# Fitting a nanobody to a molybdopterin synthase subunit

A helix-borne tyrosine, flanked by a glutamate and lysines, marks this site on the molybdopterin synthase sulfur carrier subunit from Nitrososphaerota. All structures and outcomes here come from computation, not experiment.

Target: MITVKTKYYAYLRELTGIREEEITLSEGATVLTLIEYLVKKYGASFKSYILADNMGLKPSIVIAINGVKISDDPLNRRLRDGDTLVILPPISGGVNV

Starting nanobody: EVQLVESGGGVVQPGGSLRLSCAASGSISDDNVMAWYRQAPGKQRELVALIRDEDPPFSADSVKGRFTISRVNAKDTVYLQMNSLRPEDTALYYCYMFQYSPRRAELYWGQGTLVTVSS

Here is the predicted structure of the unmutated complex.
């Protein structure tokens, strides 16, 4: 098992109700694994905010791991024990949340 | 514990079709996320397709329009229809099942079925 930390900013803090959390994942987990867990945990509002109509990640959503933005194929990126993942939503009036 | 067993792999010529099957040892439902991954020699494992809930199926850009995931919950089976196969599709194909747990993500992987696309 691996443990990763997720950090939430802007409207994602409202949707999750927290600033960050630690999540336990099976070995070999990817960003997709983490996203599917969060979608199940936080429900339809979270899902519709980060997933596109084709059910992949919205292009406007930015994923960073350990401070490094993942620009190419983020859903396939493997996670390692101790990774910090940041989900940055589209900037749309959410600065004051 | 859920066991996933893939079948349907084999050798096929470019332009051909295959249908992969994944049988689950337990019941599957719309609450489970089911997917297919593949891994070519020397490459990272990559997502090919997934299906969740009542959502439309998702296919990765590399196979969009050619591969389609489907599931028949009454048979506890997930399929990958592979059309217009290319040599770069040669890989070990894995079935994947995600189950939500309140404190952790639970994953189940099959052992893989080999697809070889060559003349």

Numbering runs sequentially along each chain, and every substitution is in the binder.

## Round 1: D31L and L107H

Together, D31L and L107H are predicted to impair binding. In the starting design, D31 in CDR1 makes a backbone hydrogen bond to target K40, while L107 in CDR3 rests against target S26, A29 and T33. The variant cannot be placed reliably, and neither substitution can be singled out.

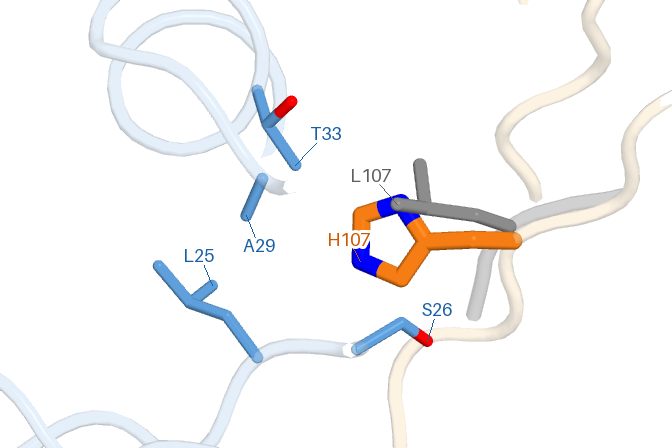
L107H overlaid on the earlier pose near target S26, A29 and T33, with the old side chain gray, the new orange and the target blue. These views use one predicted model apiece and draw its polar contacts as dashes; the text goes by what most predictions agree on, which may be fewer bonds.

## Round 2: P57S and F58G

The P57S/F58G form is modelled to grip more tightly and becomes the running best. In CDR2, F58 gives up its packing against target N54, M55 and G56, and S57 finds no lasting partner. Elsewhere, binder L47 reaches target M55 and binder R103 gains backbone hydrogen bonds to target T24 and Y37, although contacts with target E36, K40 and N76 are lost. A smaller, more flexible CDR2 may let the binder settle differently.

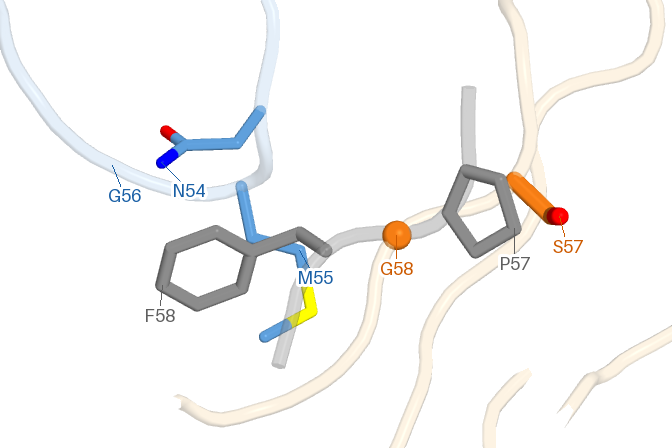
P57S and F58G beside target N54, M55 and G56.

## Round 3: S59Q

With S59Q, the binder is expected to bind more loosely. Serine and glutamine alike only graze target M55 from this CDR2 position, so the contacts leave the loss unexplained.

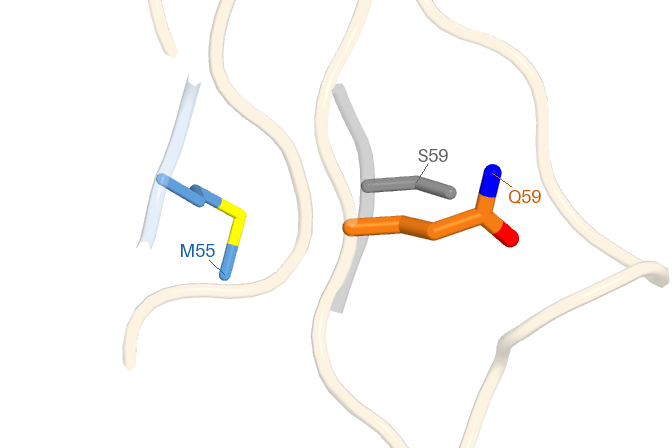
S59Q beside target M55.

## Round 4: Y96K and L107Q

Introducing Y96K and L107Q sharply lowers predicted affinity. In CDR3, Y96 brushes target T33, while L107 covers target S26, A29 and T33 and makes a backbone hydrogen bond to S26. The variant's placement is uncertain; more polar replacements may suit this uncharged patch poorly.

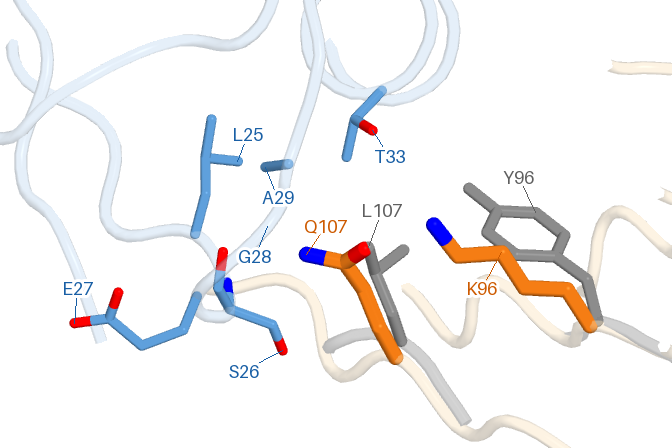
Y96K and L107Q overlaid on the earlier pose near target S26, A29 and T33.

## Round 5: D55L and S59E

The call for D55L with S59E is that computed binding goes down. Leucine cannot keep the salt bridge from D55 in CDR2 to target K47. That is a plausible cost, but the new geometry is unreliable, and replacing S59 has already hurt on its own.

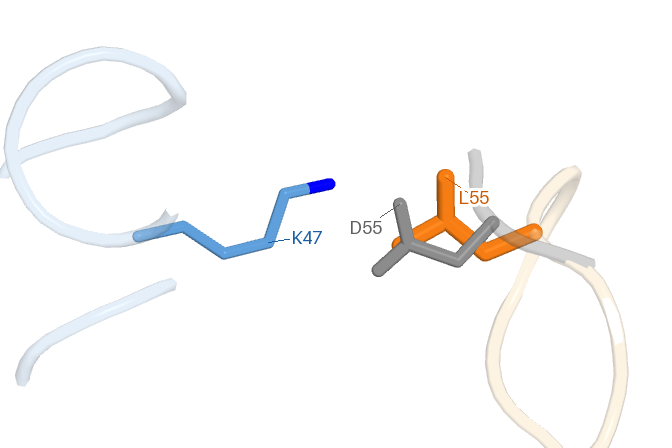
D55L beside target K47.

## Round 6: D55G and R103G

D55G with R103G appears unfavorable to predicted binding. G55 forfeits the salt bridge to target K47, and G103 keeps the backbone hydrogen bond to target Y37 but not the one to T24. Binder A105 also loses its backbone pairing with target S26. New contacts with target L32, E36 and N76 apparently do not compensate.

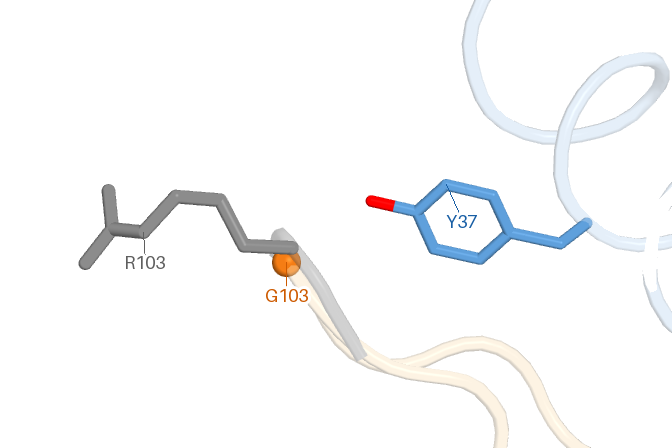
R103G beside target Y37.

## Round 7: Y96H and S101P

Y96H and S101P together greatly impair modelled binding, leaving no dependable binding position. The original residues only skim target T33 and Y37, respectively, which explains little. Proline might distort CDR3, but its effect is not isolated.

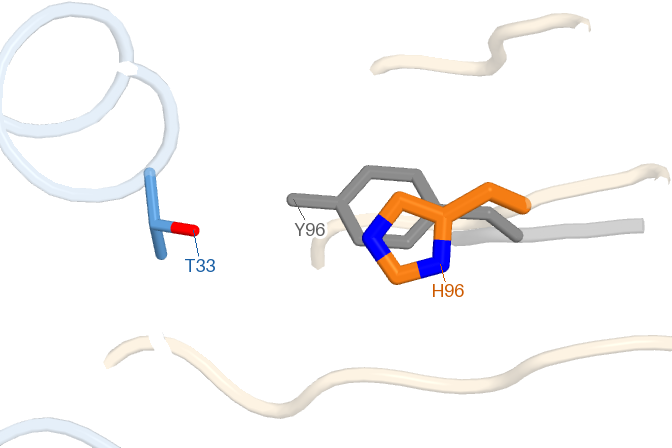
Y96H beside target T33.

## Round 8: Y100F

The Y100F form is predicted to grip far more tightly and becomes the running best. Y100 in CDR3 lies against target Y37, K40 and K41, whereas F100 lies against E36, Y37 and K40. Binder F98 shifts from target Y37 toward L32, and binder L107 loses some packing. Dropping the hydroxyl probably lets the ring nestle among the helix's side-chain carbons without burying a polar group.

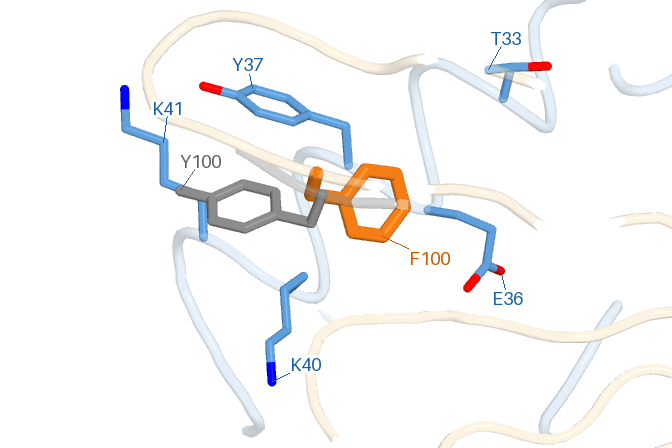
Y100F among target E36, Y37, K40 and K41.

## Round 9: D31E and R52T

With D31E and R52T, the binder is expected to bind much more loosely, and its placement becomes doubtful. In the running best, D31 forms a salt bridge with target K40. R52 in CDR2 forms one with target E36 and hydrogen-bonds to the backbone of target N54. Glutamate preserves its position's charge while threonine does not, making R52T the likelier cause.

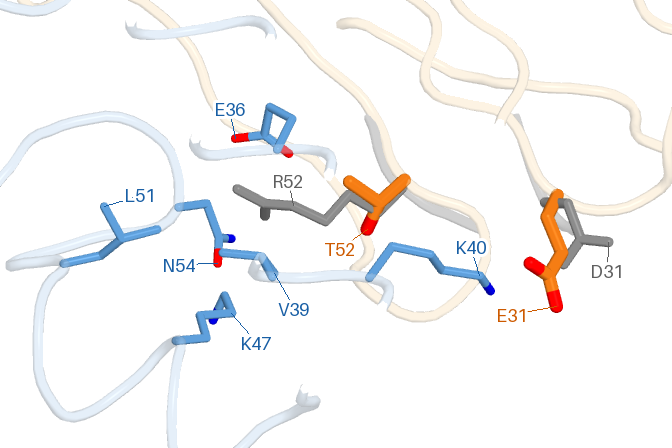
D31E and R52T overlaid on the earlier pose near target E36, K40, K47 and N54.

## Round 10: S59D and R104G

Introducing S59D and R104G cuts computed affinity steeply, with no trustworthy complex to inspect. Glycine removes the CDR3 side chain that leans on target M1, and aspartate brings a charge near target M55. Either could contribute.

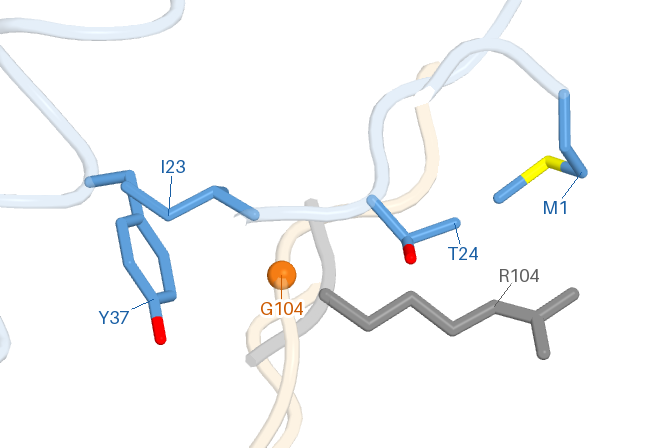
R104G near target M1, T24 and Y37.

## Round 11: L107H

For L107H alone, the prediction is that binding falls a long way. Here L107's listed contribution is a backbone hydrogen bond to target S26, which histidine could in principle keep, yet the variant cannot be positioned with confidence. The aliphatic side chain may help seat the loop, consistent with rounds 1 and 4.

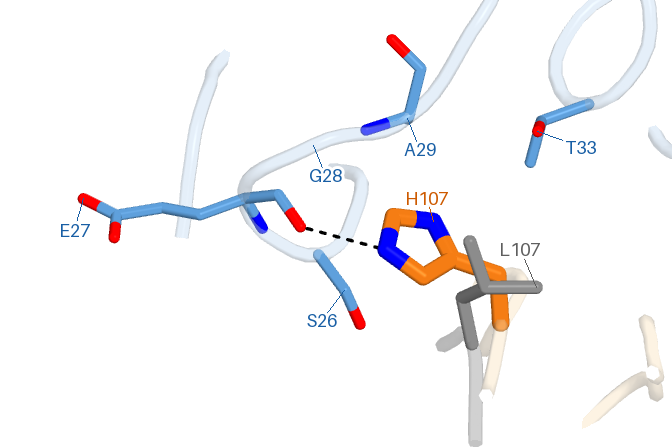
L107H near target S26, A29 and T33.

## Round 12: S57H and S101A

S57H with S101A looks unfavorable to modelled binding. H57 loses serine's faint contact with target N54, while A101 skims target Y37 as before. Binder R52 also loses its hydrogen bond to the N54 backbone, so a disturbed CDR2 is one possible reason.

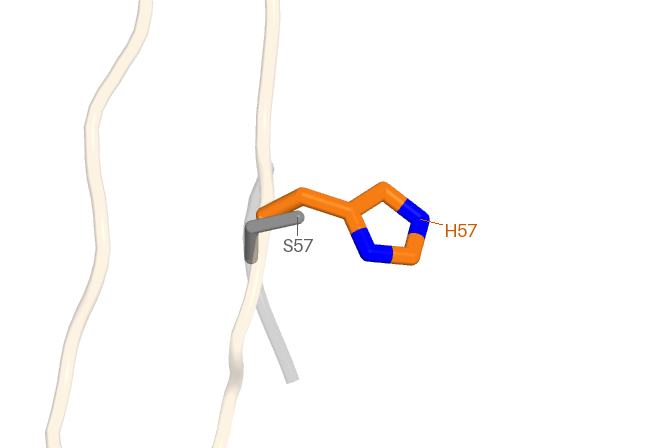
S57H, with no target residue close enough to draw.

## Round 13: R52D and F98G

R52D and F98G are predicted to impair binding severely. Aspartate puts a negative charge where arginine pairs with target E36, and glycine removes the CDR3 ring covering target L32, T33 and E36. The resulting arrangement is uncertain, and both changes could be costly.

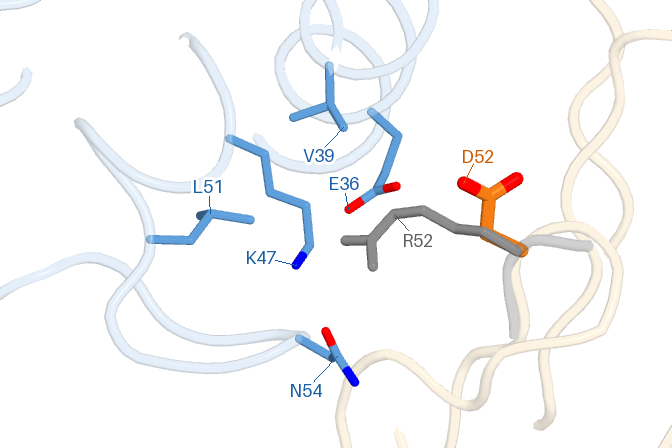
R52D overlaid on the earlier pose near target E36, K47 and N54.

## Round 14: S59N

The S59N form is computed to grip far less tightly. Asparagine still only grazes target M55, and binder L107 even gains contact with target S26 and A29, so the contacts offer no explanation. Every replacement tried for S59 is larger, which hints at a local constraint on size or backbone shape.

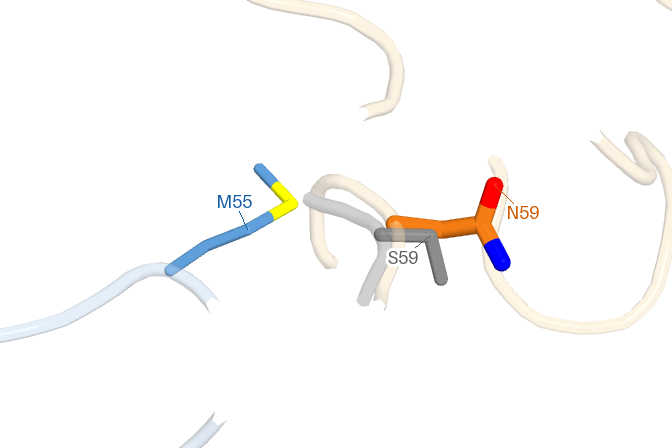
S59N beside target M55.

## Round 15: R52Y

With R52Y, the binder is expected to hold on much more loosely, and its position cannot be trusted. Tyrosine cannot form the salt bridge to target E36. This lone substitution suggests that arginine's charge and reach outweigh its closeness to the like-charged target K47, in line with rounds 9 and 13.

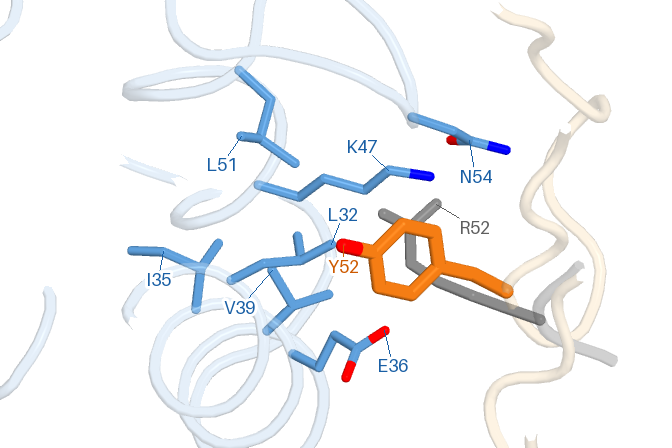
R52Y near target E36, K47 and N54.

## Round 16: P56S and F98I

Introducing P56S and F98I raises predicted affinity, and the pair enters the running best. In CDR2, P56's backbone hydrogen bond to target N54 gives way to a hydrogen bond from S56 to target K47. I98 stays against target T33 and E36 but leaves L32. Binder Y96 now hydrogen-bonds to target T33, and binder L107 settles against target S26 and A29. The smaller isoleucine may make room for this, though the credit cannot be divided.

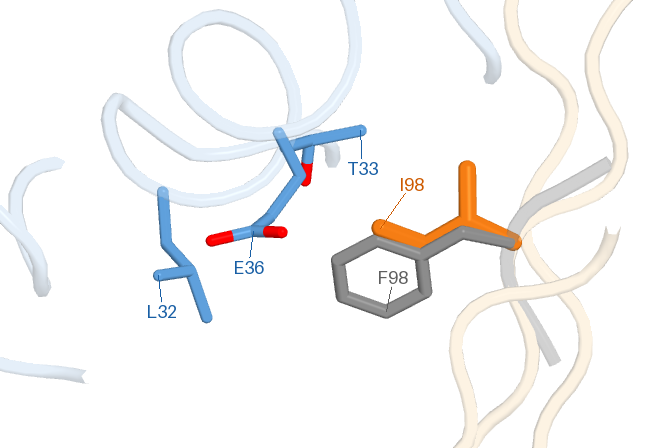
F98I beside target L32, T33 and E36.

## Round 17: R103G

The call for R103G is that modelled binding stays about flat, so R103 is retained. Glycine keeps the backbone hydrogen bonds to target T24 and Y37, suggesting the side chain adds little. That points toward D55G as the liability in round 6, albeit on a different background.

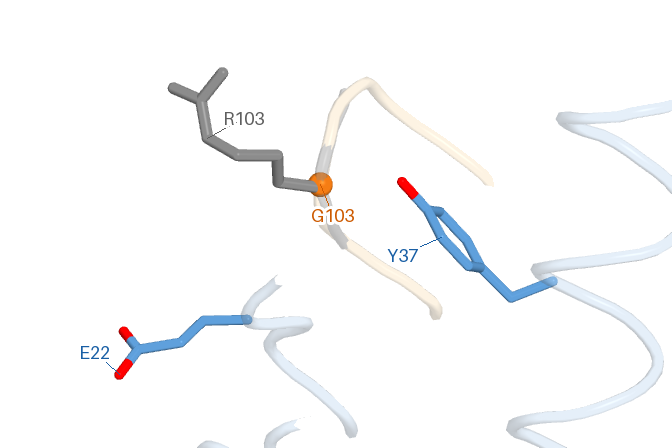
R103G near target E22 and Y37.

## What the target wants

The best design comes from round 16 and carries P56S, P57S, F58G, F98I and Y100F. It is predicted to bind far better than the start, with a confidently modelled interface.

Final nanobody: EVQLVESGGGVVQPGGSLRLSCAASGSISDDNVMAWYRQAPGKQRELVALIRDEDSSGSADSVKGRFTISRVNAKDTVYLQMNSLRPEDTALYYCYMIQFSPRRAELYWGQGTLVTVSS

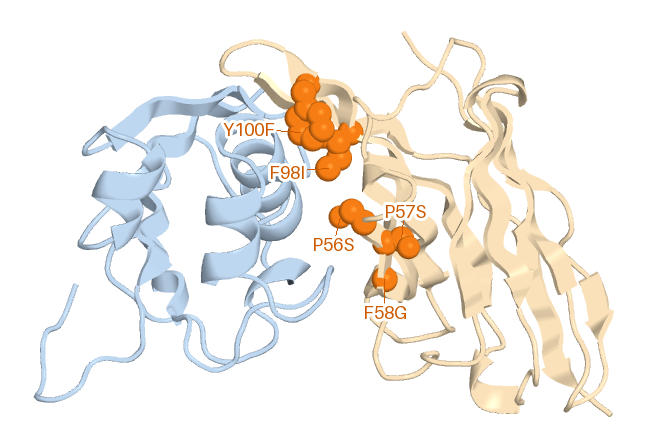
The final complex, with the target pale blue, the binder pale orange and side chains changed from the start as orange spheres.

The predictions favor hydrophobic cover for the target helix spanning L32 to K40. Binder F100 against target E36, Y37 and K40 is the clearest isolated gain, and it is joined by I98 and by L47 and L50, which also reach target M55. Around this core they favor complementary polar partners: binder R52 for target E36, D31 for K40, S56 for K47 and Y96 for T33.

Along target T24 and S26, the modelled hydrogen bonds come from the backbone of binder residues 103, 105 and 107. Position 103 tolerates glycine, but 107 does best as leucine among the residues tried. In CDR2, the predictions favor small residues at 56 through 59.

They argue against replacing R52, enlarging S59, putting a polar side chain at 107 or restoring the hydroxyl at 100. Replacing D55 or Y96 also looks risky, although those changes were only tried in pairs.